The target is a gamma-glutamylcyclotransferase AIG2-like domain-containing protein from Cyanophyceae, or possibly one domain of it: MLKVFVYGTLQPGEANFPRYCAPYHPHIEKAFIPGKLYQLPVGYPALTPEPGWVEGCLLRFRDPNVLGKLDVLEDYQPGRSPSLNEYQRRQAPVYTETKTLLTEAWVYGMTPEKVAQLGGTPFSGSRWTANQNFSNF

The starting binder is a 119-residue nanobody: EVQLVESGGGLVKPGGSLRLSCAASGFPVSTRRMFWFRQAPGKEREFVSAILEGNRTEYADSVKGRFTISRDNAKNSLYLQMNSLRAEDTAVYYCVTPRNIYRPGPFYWGQGTLVTVSS

Modelled complex:
């Protein structure tokens, strides 16, 4: 069982879920992770391990090969220098809204340094959605 | 085929001004988010400025108030007006557009234009 925490474009109702997640019929559960959420000017969000509390979804996949497909989407290469990946993939504890531990899951995050290099700004809410960032400005 | 060609770099004294241009082909500049990034010697590439939907602009803190991004849809070009230049602005400047705003991956990058700020 592959477990992935998603907080951005891979969430149900966001742009990448229909193509990259829905075909594999994941179990979907609201979940929370410690961290800080940023909006990147390029259009997608970033999560850092800085203090904070971020709402997302825990996805559970029967097919473990989905992880490799998500790595391609996120342009993550495990054998590549960390500085060449925008996102780093790590295992992290994931929680309920009441802060009860659910499980460990994969998450694609960034360092604060990489966020700054990409021009990221703190996101004002705890739950990211593309609708609040208005691609229609 | 997407192409981005920067020009206007050169040597300038501290406090001086320089205007960078980026000629775009293969897409209308009005339909994409457009960026300036820079890379100083020995450092990682870093965000300088963006022009987004509705001509909304964003700037790195280090350049706010000194740099102005703009575009000319008729000439299909992006510009960066750089004023009050400092030695720390010395870098290769790149015109950039993301391939996709929904995922990371290769951006389209120009070849860059060198800006040197020196006495």
């Amino acid at each position: 069982m592959l477990k992935v925490f998603v907080y951005g474009t891979l969430q149900p109702g966001e742009a990448n879920f229909p193509r990259y997640c829905a075909p594999y019929h994941p179990h979907i559960e609201k979940a929370f992770i410690p961290g800080k959420l940023y909006q990147l000017p390029v259009g997608y969000p970033a999560l850092t391990p800085e203090p904070g509390w971020v709402e997302g979804c825990l996805l559970r996949f029967r097919d473990p090969n989905v992880l490799g497909k998500l790595d391609v989407l996120e342009d993550y290469q495990p054998g590549r220098s960390p500085s060449l990946n925008e996102y780093q993939r790590r295992q992290a504890p994931v929680y309920t809204e009441t802060k009860t531990l659910l499980t460990e899951a994969w998450v694609y995050g960034m360092t604060p340094e990489k966020v700054a290099q990409l021009g990221g700004t703190p996101f004002s809410g705890s739950r990211w959605t593309a609708n609040q960032n208005f691609s229609n400005f | 085929e997407v192409q981005l060609v920067e020009s206007g770099g050169g040597l300038v004294k501290p406090g001086g001004s320089l205007r960078l241009s980026c000629a775009a082909s293969g897409f209308p500049v009005s339909t994409r988010r457009m960026f300036w990034f820079r890379q100083a010697p020995g450092k990682e590439r870093e965000f300088v400025s963006a022009i987004l939907e509705g001509n909304r602009t964003e700037y790195a803190d280090s350049v706010k108030g000194r740099f102005t991004i703009s575009r000319d849809n008729a000439k299909n070009s992006l510009y960066l007006q750089m004023n009050s230049l400092r030695a720390e602005d010395t870098a290769v400047y790149y015109c950039v557009t993301p391939r996709n705003i929904y995922r990371p991956g290769p951006f389209y990058w120009g070849q860059g234009t060198l800006v040197t700020v020196s006495s």

The site includes a largely nonpolar stretch of the target from Pro41 to Tyr44, together with Gln117 to Gly119 and a more polar group containing Asn16, Tyr20 and Glu74. Numbering runs sequentially along each chain, without an antibody scheme.

All structures and binding outcomes here are computed predictions, not assay measurements. Each design makes replacements in the baseline, the best binder so far.

## Design 1

What does G54F + I101L + P104N do? In the binder, Gly54 of CDR2 has no stable contact, Ile101 of CDR3 grazes target Val42 to Tyr44, and Pro104 rests against target Tyr44, Glu74, Glu86 and Tyr87.

Result: Predicted binding is sharply reduced, and no reliable pose emerges. Losing proline's rigid ring may unsettle CDR3, though any of the replacements could contribute.

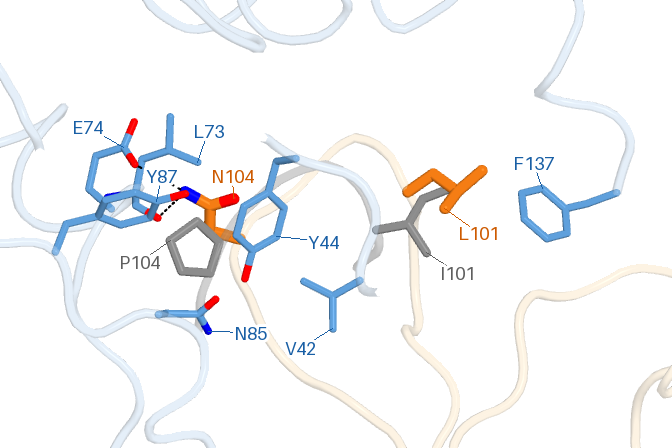
P104N + I101L near target Val42, Tyr44 and Glu74, with old side chains gray, new ones orange and target residues blue. Throughout, dashed lines are the polar contacts of just the one model drawn; the description keeps to bonds found in a majority of the models.

## Design 2

In CDR3, Pro98 touches target Val42, while Arg103 hydrogen-bonds to target Tyr20 and leans on Leu73. How does P98Q + R103K fare?

Result: The pair is expected to reduce affinity greatly, leaving the binder's placement uncertain. Lysine keeps the charge but may lack arginine's reach and bonding geometry.

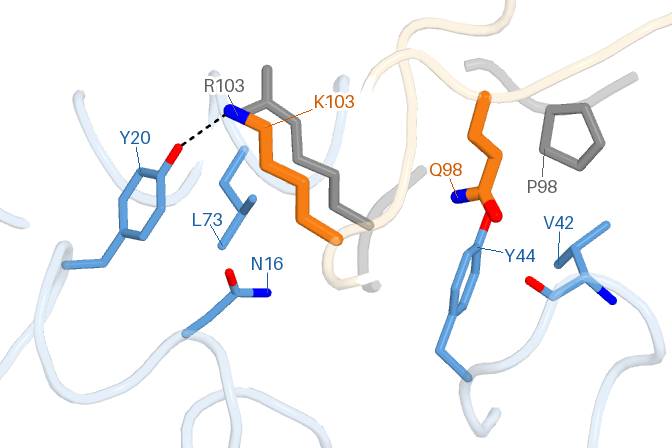
R103K + P98Q with target Tyr20, Val42 and Leu73.

## Design 3

What about R33W + R103K? Arg33 in CDR1 hydrogen-bonds to the target's Pro41 backbone and touches Val42; binder Arg103 meets target Tyr20 and Leu73.

Result: This is predicted to diminish binding severely, without a dependable pose. Suspicion falls on R103K, shared with the previous design, although it is not tested alone.

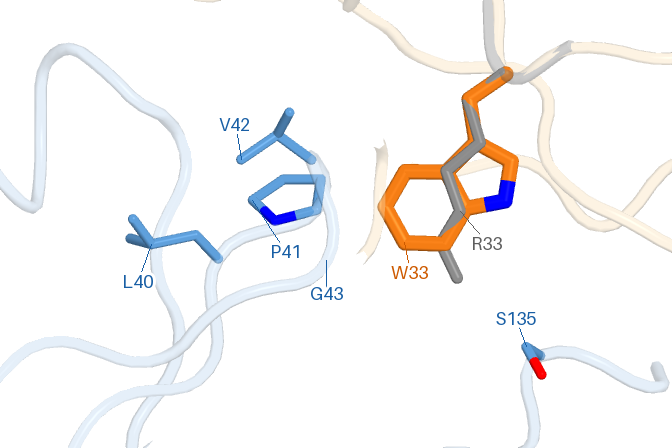
R33W laid onto the baseline pose, beside target Pro41, Val42 and Gly43.

## Design 4

Thr31 in CDR1 has no lasting contact, and Glu58 in CDR2 only brushes target Pro41. What follows from T31E + E58Q?

Result: Predicted binding is greatly improved, and both replacements enter the baseline. Glu31 finds no steady partner, Gln58 skims target Pro41 and Gly119, and binder Arg103 gains a hydrogen bond to the target's Leu73 backbone. These small changes do not readily explain so large a gain.

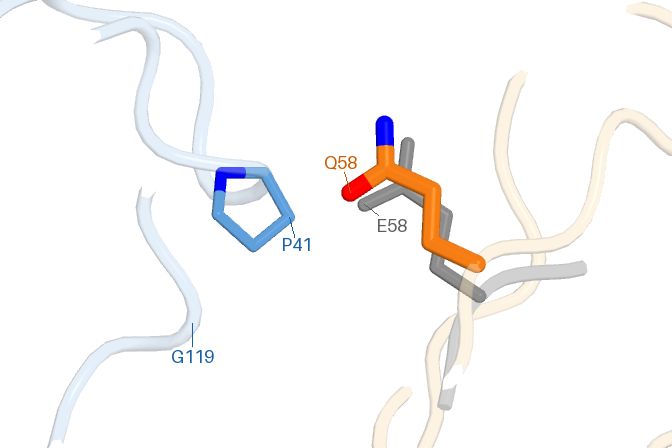
E58Q beside target Pro41 and Gly119.

## Design 5

How does F35L + Y102I + P104K compare? Binder Phe35 in CDR1 covers target Pro41 and Val42. Binder Tyr102 touches target Ala15 and bonds through its backbone to Thr9 and Asn16, while Pro104 sits against the target's Tyr44 and Glu74 patch.

Result: Expected affinity falls steeply. Leu35 keeps its partners and Lys104 forms a salt bridge with target Glu74, but Ile102 lacks the backbone bonds and binder Arg103 loses its hydrogen bonds. The salt bridge apparently cannot offset a disturbed loop.

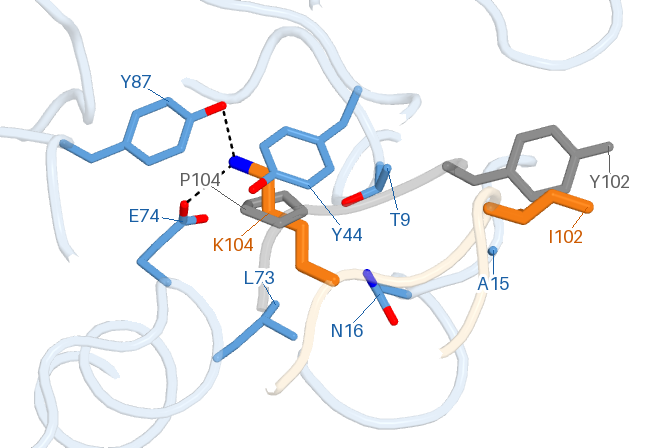
P104K + Y102I near target Ala15, Tyr44 and Glu74, with the old binder laid onto the new pose.

## Design 6

Arg56 in CDR2 lies against target Phe134 and bonds to its backbone; binder Pro104 contacts the patch around target Tyr44. What does R56G + P104H bring?

Result: It is predicted to diminish binding strongly. Gly56 merely grazes target Phe137. His104 hydrogen-bonds to target Thr9 and Glu74, yet binder Tyr102 loses its bonds to Thr9 and Asn16. The new bonds may come at the expense of better ones.

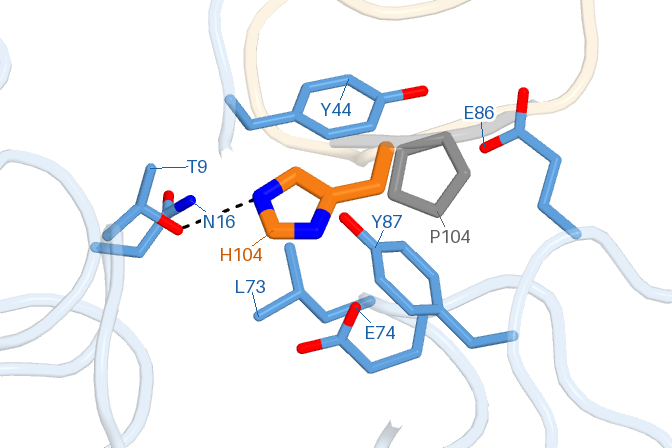
P104H among target Thr9, Tyr44, Glu74 and Tyr87.

## Design 7

What happens with R56K + Q58L + N100Q? Binder Arg56 holds target Phe134, Gln58 skims target Pro41 and Gly119, and Asn100 in CDR3 brushes target Val42 and Tyr44.

Result: Predicted binding is reduced. Leu58 meets target Pro41 and Phe137, Lys56 touches target Ser135 without a hydrogen bond, and Gln100 has no stable partner. Binder Arg33 and Pro98 both leave target Val42, which may outweigh the added packing.

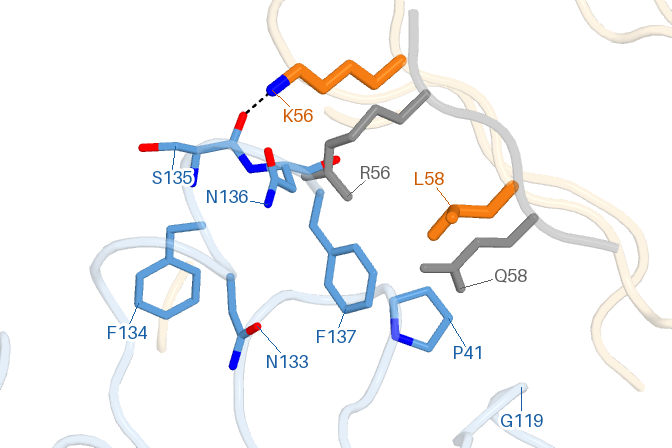
R56K + Q58L with target Pro41, Phe134, Ser135 and Phe137.

## Design 8

Binder Gly54 has no steady partner, Ile101 grazes target Val42 to Tyr44, and Tyr102 engages target Thr9, Ala15 and Asn16. Where does G54H + I101W + Y102S lead?

Result: The combination is expected to reduce affinity substantially. His54 stays unengaged, and Trp101 reaches target Phe134 and Phe137. Ser102 keeps only the Asn16 bond, and binder Arg103 loses its bonds to the target backbone, suggesting that new aromatic contact cannot replace the loop's existing hold.

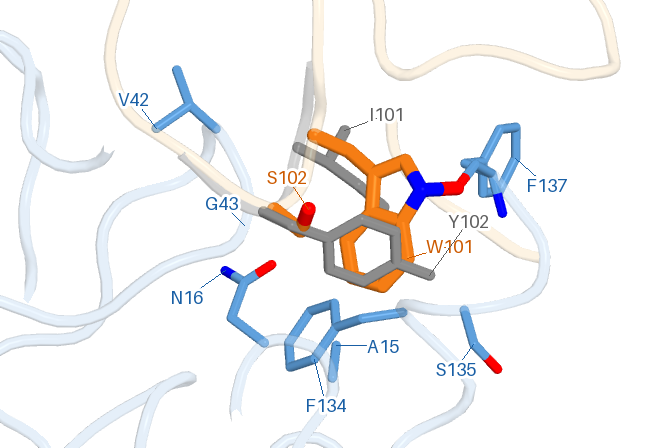
I101W + Y102S near target Ala15, Asn16, Phe134 and Phe137.

## Design 9

What does N100D + I101E do to two CDR3 positions that only skim the target around Val42 and Tyr44?

Result: Predicted binding drops sharply. Neither acid finds a lasting partner, binder Arg33 loses its bond to target Pro41, and both Arg33 and Pro98 leave target Val42. Adjacent negative charges may suit this nonpolar stretch poorly.

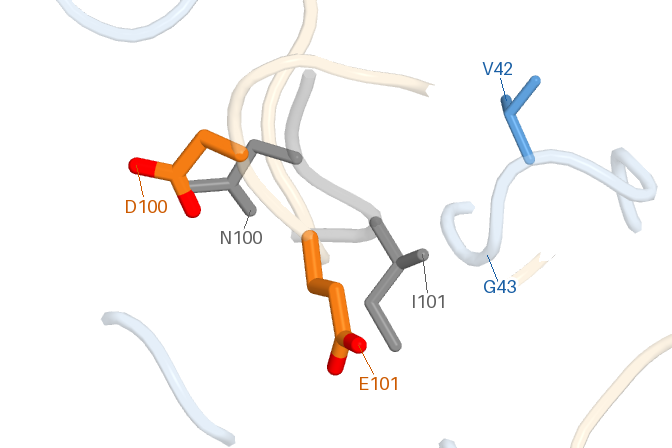
I101E + N100D beside target Val42 and Gly43.

## Design 10

Binder Arg33 bonds to the target backbone at Pro41 and Val42, Pro98 touches Val42, and Asn100 brushes Val42 and Tyr44. How does R33W + P98Q + N100E fare?

Result: It is predicted to boost binding and becomes the baseline. Trp33 lies against target Val42, Gly43 and Phe134, Gln98 hydrogen-bonds to the Val42 backbone, and Glu100 just reaches target Arg19. Plausibly, tryptophan covers nonpolar surface while glutamine takes over backbone bonding. Since R33W and P98Q are tolerated here, R103K looks more responsible for the losses in designs 2 and 3.

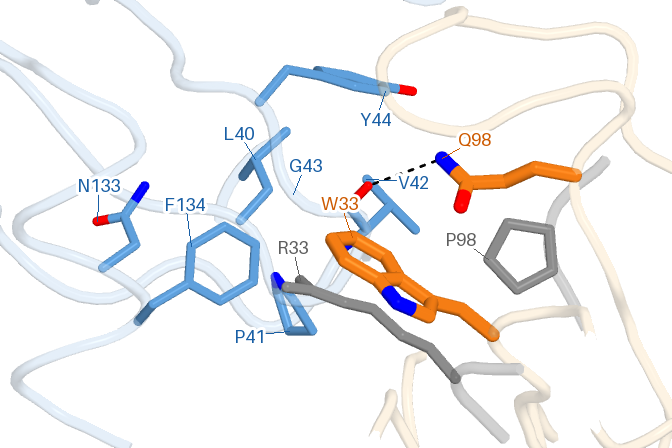
R33W + P98Q with target Val42, Gly43 and Phe134.

## Design 11

What comes of F35N + R103H? Binder Phe35 covers target Pro41 and Val42, and Arg103 bonds to target Tyr20 close to the like-charged Arg19.

Result: Expected affinity is much lower, and the pose is unresolved. Any relief of charge repulsion seems outweighed by losing aromatic cover, arginine's reach, or both.

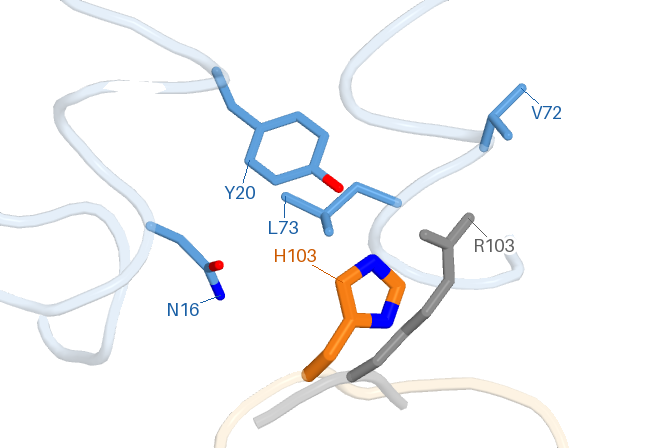
R103H near target Tyr20, Val72 and Leu73.

## Design 12

Binder Tyr102 contacts target Thr9, Ala15, Asn16, Gly43 and Ala130, while Gly105 in CDR3 skims target Tyr44, Asp75 and Glu86. What does Y102W + G105F do?

Result: Predicted binding is heavily reduced, with no trustworthy placement. Both replacements add bulk, which may crowd the loop.

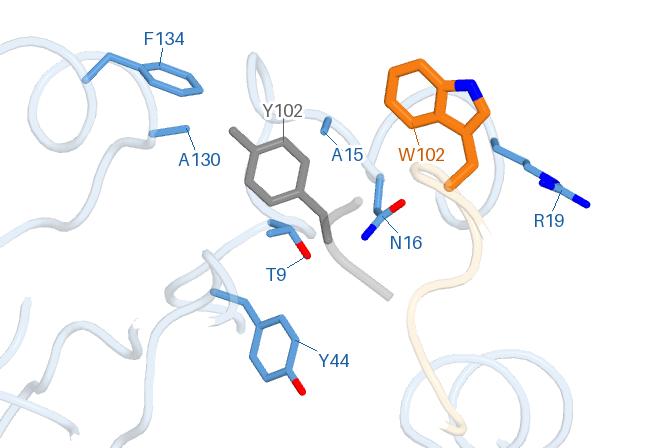
Y102W laid onto the baseline pose, among target Thr9, Ala15, Asn16 and Ala130.

## Design 13

How about Q58M + Q98F? Binder Gln58 now rests on target Pro41, and Gln98 bonds to the target's Val42 backbone.

Result: The pair is predicted to diminish binding greatly, and no clear pose is found. Phenylalanine's side chain cannot make glutamine's hydrogen bond and may be too bulky, though Met58 could also contribute.

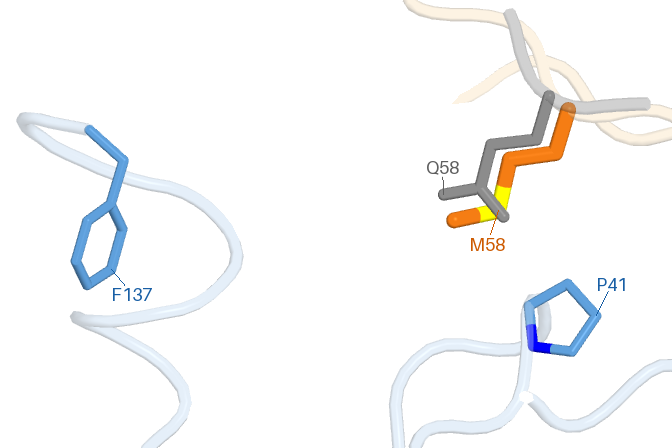
Q58M beside target Pro41 and Phe137.

## Design 14

Pro28 in CDR1 has no stable contact, and Leu52 in CDR2 grazes target Pro41. What follows from P28A + L52Y?

Result: This is expected to enhance affinity, and both replacements are carried forward. Tyr52 hydrogen-bonds to the target's Pro41 backbone, which leucine's side chain cannot do. Ala28 remains unengaged, so tyrosine is the likelier cause, though it is not isolated.

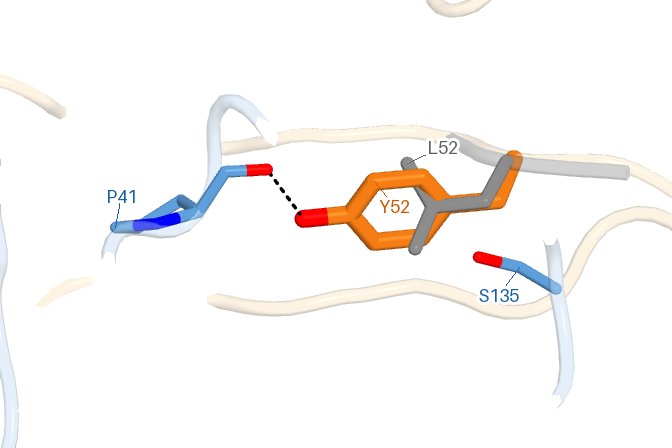
L52Y with target Pro41 and Ser135.

## Design 15

What does F35L + P104Y bring? Binder Phe35 lies over target Pro41 and Val42, and Pro104 meets target Tyr44, Glu74 and Tyr87.

Result: Predicted binding falls steeply, leaving no credible pose. Tyrosine may overfill proline's space or alter the loop's shape, while leucine offers less surface than phenylalanine.

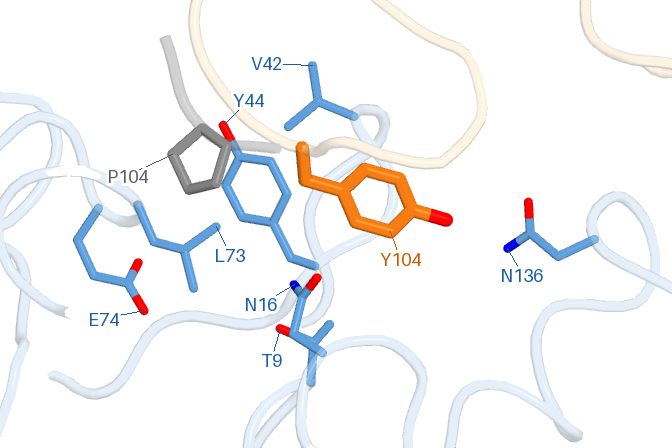
P104Y laid onto the baseline pose, near target Tyr44, Leu73 and Glu74.

## Design 16

In CDR3, Pro104 sits against target Tyr44, Glu74 and Tyr87, and Phe107 touches target Val42. How does P104L + F107S compare?

Result: It is expected to reduce affinity greatly, and the binder shifts. Leu104 meets target Tyr44 and Leu73, Ser107 has no steady partner, and binder Gln98 loses its Val42 bond. A new salt bridge from framework Glu44 to target Lys114 apparently cannot compensate for the altered fit.

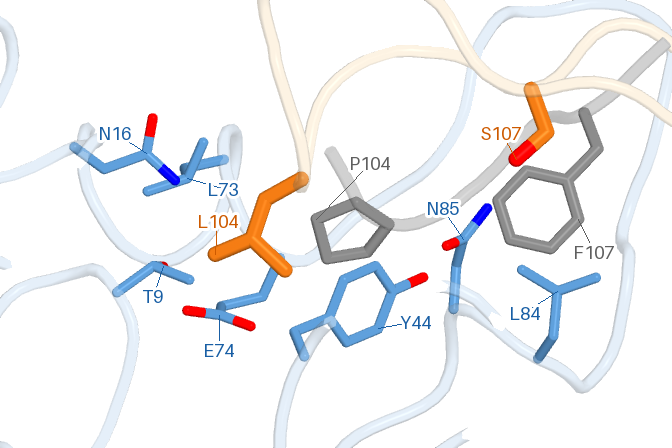
P104L + F107S with target Tyr44, Leu73 and Glu74.

## Design 17

What happens with Y52A + R103Y? Binder Tyr52 bonds to the target's Pro41 backbone, and Arg103 bonds to target Tyr20 beside Arg19.

Result: Predicted binding is severely reduced, and the binder cannot be placed reliably. Alanine's side chain cannot hydrogen-bond, and tyrosine probably cannot reproduce arginine's geometry.

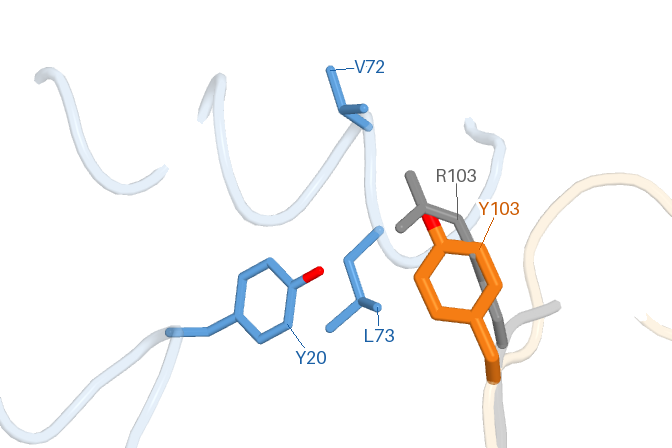
R103Y near target Tyr20, Val72 and Leu73.

## What the target wants

The best is design 14, carrying P28A + T31E + R33W + L52Y + E58Q + P98Q + N100E, with predicted binding greatly improved over the start and a confidently modelled interface.

Its sequence is: EVQLVESGGGLVKPGGSLRLSCAASGFAVSERWMFWFRQAPGKEREFVSAIYEGNRTQYADSVKGRFTISRDNAKNSLYLQMNSLRAEDTAVYYCVTQREIYRPGPFYWGQGTLVTVSS

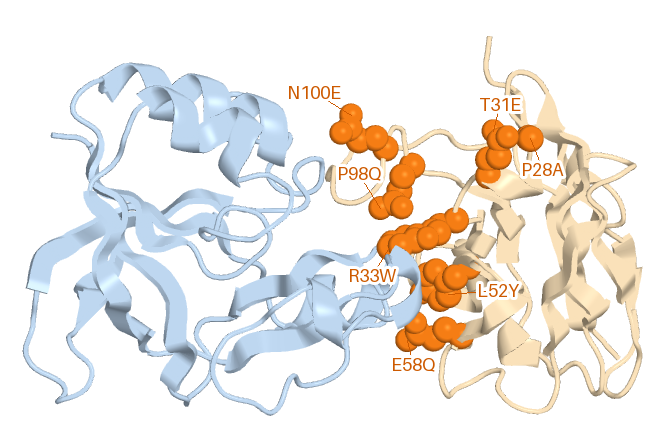
The whole final complex, with the target pale blue, the binder pale orange and side chains that differ from the start as orange spheres.

The predictions favor surrounding target Pro41 to Gly43 with aromatic side chains, here binder Trp33, Phe35 and Phe107, while Tyr52 and Gln98 hydrogen-bond to that stretch's backbone. Framework Phe37 and Phe47 extend the nonpolar contact to target Leu118. Binder Arg56 bonds to target Asn133 and Ser135, and Glu100 forms a salt bridge with target Arg19. Binder Glu31 and Gln58 are favored together, for unclear reasons.

In CDR3, the predictions favor keeping Tyr102 against target Ala15 and Asn16, Arg103 reaching target Tyr20, and compact, rigid Pro104 against target Tyr44, Glu74 and Tyr87. Every design replacing one of these fares far worse, although always with other replacements present. The predictions also discourage shrinking binder Phe35, placing acids at both 100 and 101, and gaining new contacts at the cost of this loop's fit.